Student: Which surface does this minibinder cover? The target comes from UDP-N-acetylmuramoylalanine--D-glutamate ligase of Enterobacteriaceae.

Target sequence: MAYAGFNDSKATNVGSTEAALNGLQVDGTLHLLLGGDGKSADFSPLARYLNGDNVRLYCFGRDGAQLAALRPEVAEQTETMEQAMRLLAPRVQPGDMVLLSPACASLDQFKNFEQRGNEFARLAKELG

Starting binder: SPKNRILFVNNKHGHTSSFMQQALDIAKNPDKYVDKVYEKDGIIYREYTLEDPETGEKRKVKYYEKNGIYYMEEI

Tutor: It covers the target's first strand, neighbouring loops and parts of two helices. All structures and binding outcomes here are predicted, not measured. Mutations are always in the binder, and each variant is compared with the template, the best design so far.

Student: Take K3Q and F8A. Lys3 has no steady contact, while Phe8 rests on target Gly5, Ala124 and Lys125. Harmful or helpful?

Tutor: Harmful, by prediction. Gln3 grazes target Met1 and Ala2, and Ala8 only brushes Gly5 and Ala121. Alanine probably leaves the ring's space unfilled.

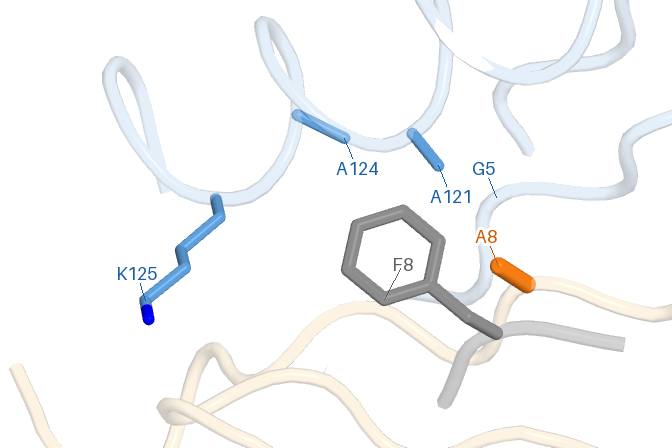
F8A near target Gly5, Ala121, Ala124 and Lys125, with the old side chain gray, the new orange and target residues blue. Here and below, any dashes link polar atoms that lie close in one sampled model; a bond that most other predictions lack is treated as absent in the text.

Student: Ile6 touches target Tyr3 and Gly128; His15 touches Phe6 and hydrogen-bonds to Asn7 and Asp8. Do I6L and H15I disrupt association?

Tutor: No, predicted association is promoted, and this becomes the template. Leu6 meets target Tyr3 and Ala4. Ile15 loses the Asn7 bond but keeps Phe6 and its backbone bond to Asp8. Better hydrophobic packing may explain it, through either mutation.

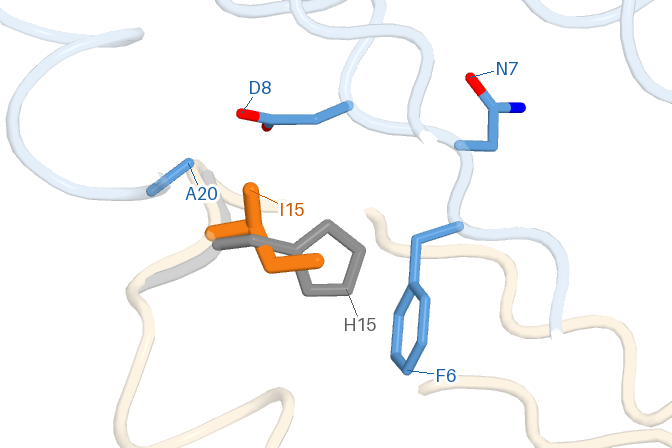
H15I near target Phe6, Asn7 and Asp8.

Student: Leu7 pairs its backbone with target Tyr3 and Gly5, Val9 with Gly5 and Asn7. If built, would L7H with V9I beat the template?

Tutor: Probably not; it is predicted to fall short. His7 and Ile9 lose that pairing and face target Ala124 and Ala121 instead, suggesting a displaced strand.

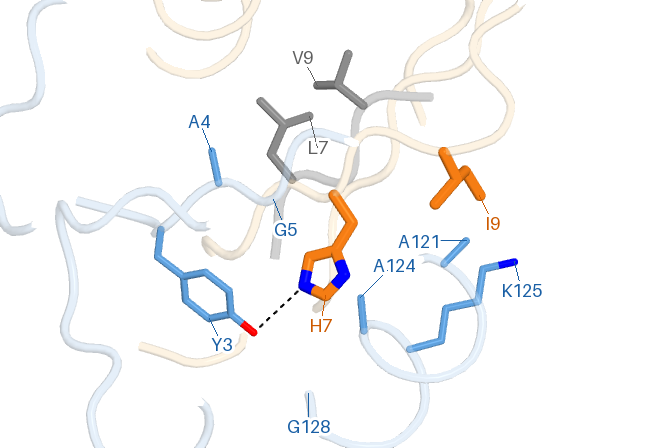
L7H and V9I near target Tyr3, Gly5, Ala121 and Ala124.

Student: Asn11 hydrogen-bonds to target Asn7's backbone, and Gln21 grazes target Gln25. Would N11Q with Q21Y be preferred?

Tutor: No, the template is expected to bind better. Gln11 loses the bond, perhaps through its extra length, and Tyr21 finds no steady partner.

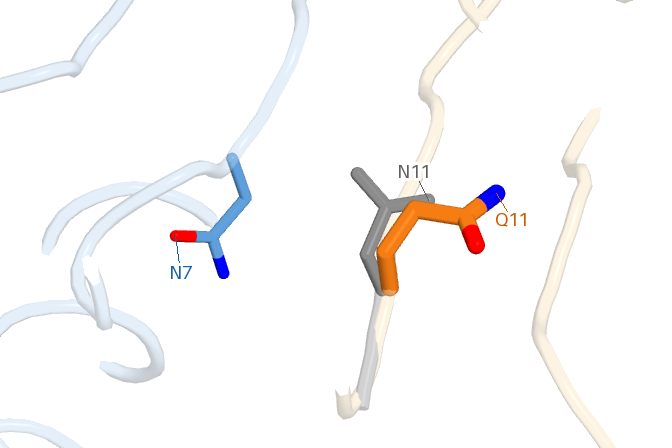
N11Q beside target Asn7.

Student: Thr16 brushes target Ala19 and Ala20. Ser17 hydrogen-bonds to the target backbone at Ala19 and Asn22 and touches Leu24. Is binding gained or reduced with T16N and S17L?

Tutor: Greatly reduced, in the model. Asn16 sits much as before, but Leu17 lies against target Gly23 and Leu24 without serine's bonds. Its bulk may prevent a close approach.

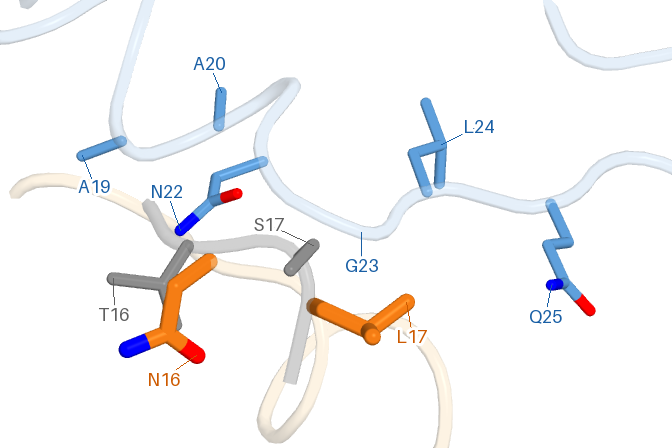
T16N and S17L near target Ala19, Ala20, Asn22 and Leu24.

Student: Phe8 now contacts target Gly5, Phe120, Ala121 and Ala124, and Asn10 hydrogen-bonds to Asn7. Is F8E with N10D better, worse or the same?

Tutor: Far worse, as computed. Glu8 leaves that patch to bond with target Asn7, while Asp10 loses steady contact. A carboxylate probably suits the nonpolar patch poorly.

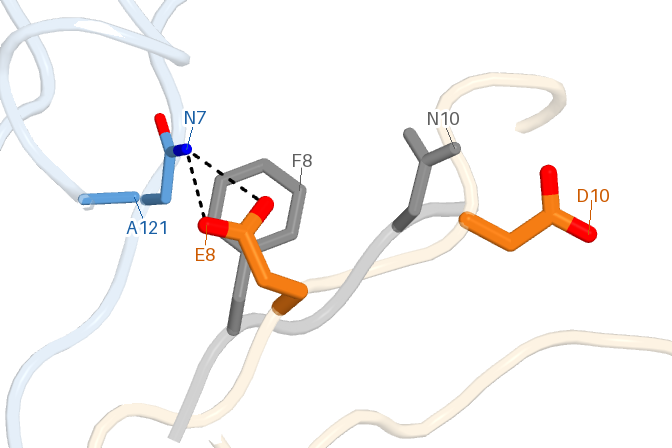
F8E and N10D near target Asn7 and Ala121, with the old binder laid onto the new pose.

Student: Are S17V and A23M harmful or helpful? Ser17 bonds to target Ala19 and Asn22, and Ala23 touches target Phe6.

Tutor: The prediction is harmful. Met23 still meets Phe6, but Val17 loses serine's bonds, plausibly because its branched side chain crowds the target backbone.

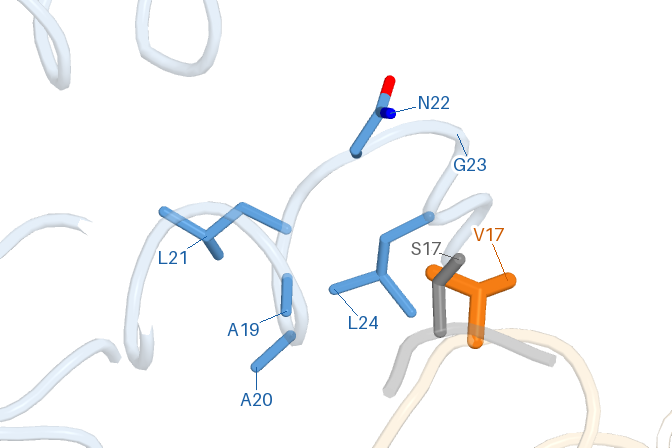
S17V near target Ala19, Asn22, Gly23 and Leu24.

Student: Do L6T and S17T disrupt association? Leu6 lies against target Tyr3 and Ala4, and Ser17 has those same bonds.

Tutor: Yes, modelled association is disrupted. Thr17 hydrogen-bonds to the target backbone at Ala19, Ala20 and Asn22, so such bonds don't guarantee success. Its branching may cost something, as may Thr6 losing target Ala4.

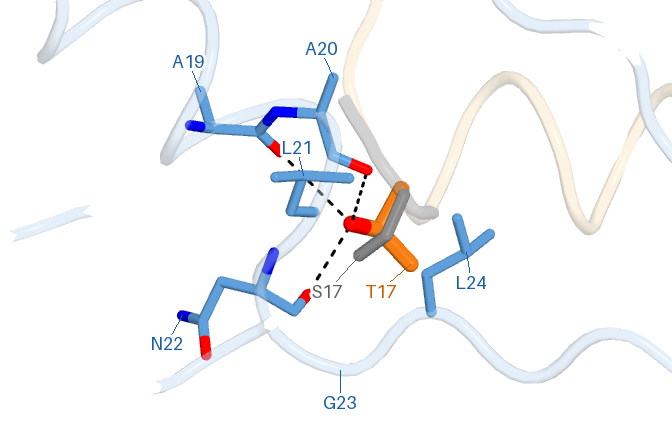
S17T near target Ala19, Ala20 and Asn22.

Student: Phe8 covers its nonpolar patch, and Met20 nestles among target Phe6, Ala20, Leu24, Met97 and Leu99. Would F8I with M20Y beat the template?

Tutor: Probably not; it is predicted to fall far short. Ile8 retains only target Ala124, and Tyr20 loses Met97. Isoleucine may cover too little, or rigid tyrosine may fit worse than flexible methionine.

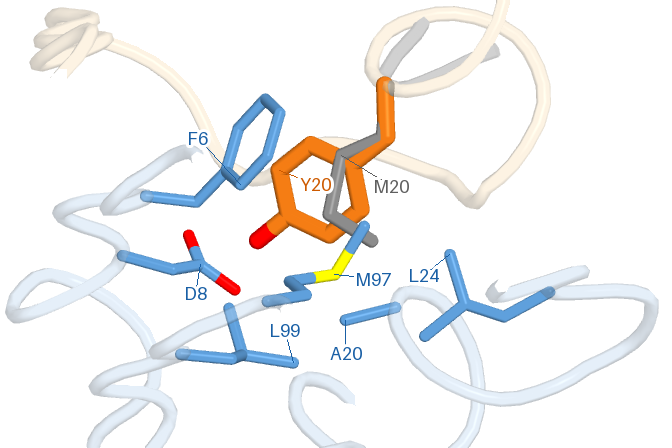
M20Y among target Phe6, Ala20, Leu24, Met97 and Leu99.

Student: Would N10S with A23I be preferred? Asn10 bonds to target Asn7, and Ala23 touches target Phe6.

Tutor: No; neither design is predicted to bind better. Ser10 merely grazes Asn7, and Ile23 still meets Phe6. The bond seems dispensable, and the extra bulk tolerated.

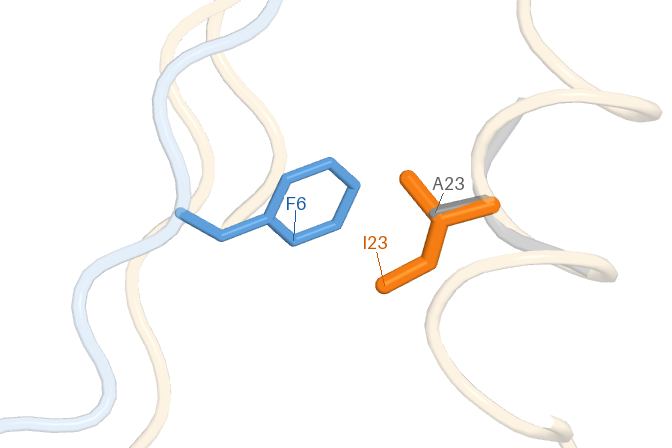
A23I beside target Phe6.

Student: Ser17 bonds to target Ala19 and Asn22, and Tyr71 leans on target Lys125. Is binding gained or reduced with S17A and Y71R?

Tutor: Neither; predicted binding is about unchanged, although Arg71 puts like charge near Lys125. Ala17 loses the Asn22 bond but keeps the backbone bond to Ala19, suggesting smallness matters more than the hydroxyl.

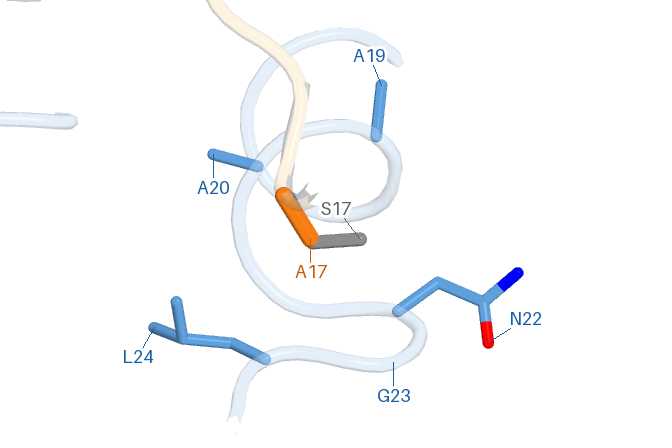
S17A near target Ala19, Asn22, Gly23 and Leu24.

Student: Asn4 grazes target Ala2, and Ile15 rests on Phe6 and Asp8. Is N4I with I15G better, worse or the same?

Tutor: Worse, by prediction. Ile4 reaches target Ala124. Gly15 keeps the backbone bond to Asp8 but loses the packing, and may loosen the loop.

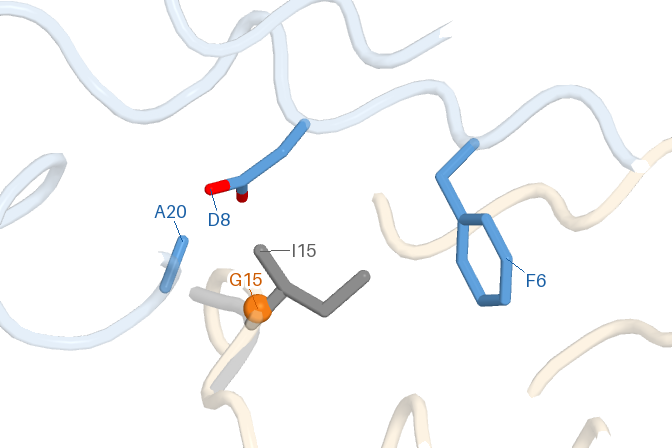
I15G near target Phe6 and Asp8.

Student: Asn11 bonds to target Asn7, and Ser17 to Ala19 and Asn22. Are N11F and S17L harmful or helpful?

Tutor: Very harmful, in the model. Phe11 has no steady contact, and Leu17 again loses serine's bonds. Binder Met20 and Ala23 also lose target Leu99 and Phe6 respectively, as if leucine nudges the helix away.

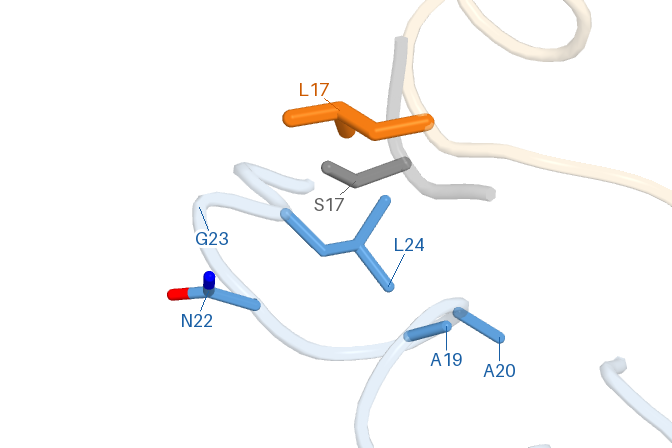
S17L near target Ala19, Asn22, Gly23 and Leu24.

Student: Gly14 skims target Asp8 and Lys10, and Gln21 skims Gln25. Do G14P and Q21N disrupt association?

Tutor: No, association is predicted to improve, making this the template. Pro14 settles against target Lys10, and Asn21 hydrogen-bonds to the backbone of target Gly23 and Gln25. Binder Lys28 regains a salt bridge with target Asp27. Proline may stiffen the loop and the shorter amide may fit better, but their effects aren't separated.

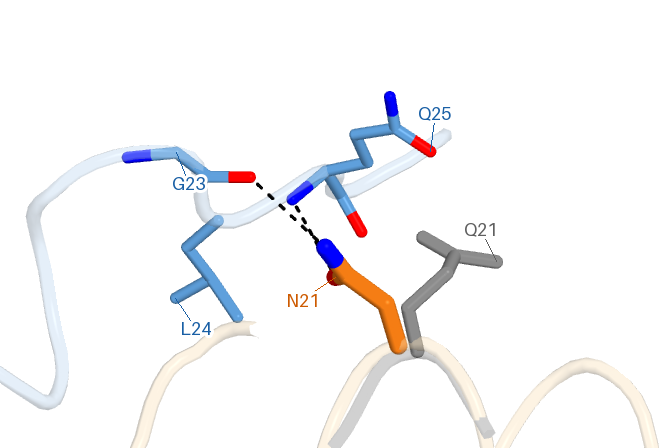
Q21N near target Gly23, Leu24 and Gln25.

Student: Lys12's backbone bonds to target Lys10, which Pro14 also touches. Would K12W with P14Y beat this template?

Tutor: Probably not; it is expected to fall short. Trp12 loses the bond, Tyr14 moves to target Ser16, and binder Phe8 loses a backbone bond to Asn7. The large rings may reshape the loop.

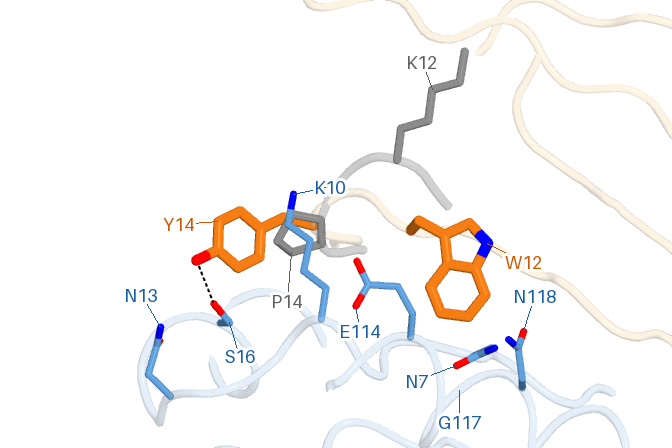
K12W and P14Y near target Asn7, Lys10 and Ser16.

Student: In this template, Leu7 lies against target Ala124 and Lys125, and Ile15 against Asp8. Would L7K with I15K be preferred?

Tutor: No, the template is predicted to bind far better. The variant has no reliable placement, so contacts can't explain it. Lysine near target Lys125 could be unfavorable, as could losing hydrophobic packing.

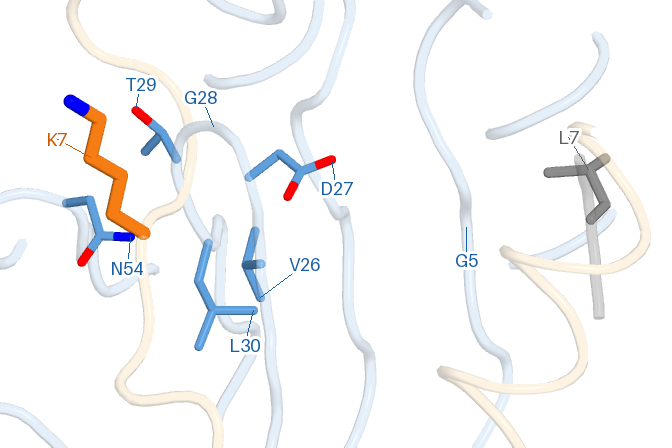
L7K, with the variant laid onto the earlier design's pose, near target Gly5, Val26 and Asp27.

Student: Which design is best overall?

Tutor: The one carrying I6L, H15I, G14P and Q21N, predicted to bind far better than the start: SPKNRLLFVNNKHPITSSFMNQALDIAKNPDKYVDKVYEKDGIIYREYTLEDPETGEKRKVKYYEKNGIYYMEEI

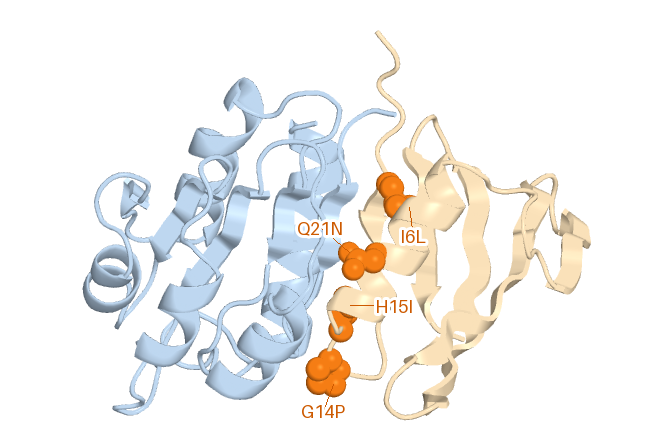
The final complex, with the target pale blue, the binder pale orange and side chains differing from the start as orange spheres.

Student: What does this target want from a binder?

Tutor: The predictions favor a hydrophobic strand paired with target Tyr3, Gly5 and Asn7. In the final model that strand has shifted by one residue: binder Leu6 and Phe8 do the pairing, Phe8 touches target Phe6, and Leu7 faces Ala124 and Lys125. In the binder's loop, they favor Asn11 bonding to target Asn7, Pro14 against Lys10 and Ile15 against Asp8.

On the binder's helix, they favor serine or alanine at 17, methionine at 20 among target Phe6, Leu24 and Leu99, and asparagine at 21 reaching the target backbone. Positions 10 and 23 seem more forgiving.

Since mutations came in pairs, individual effects remain inferences. Still, the predictions argue against bulk or branching at binder position 17, replacing Phe8 with smaller residues, charges at 7, 8 or 15, and large rings at 11, 12 or 14.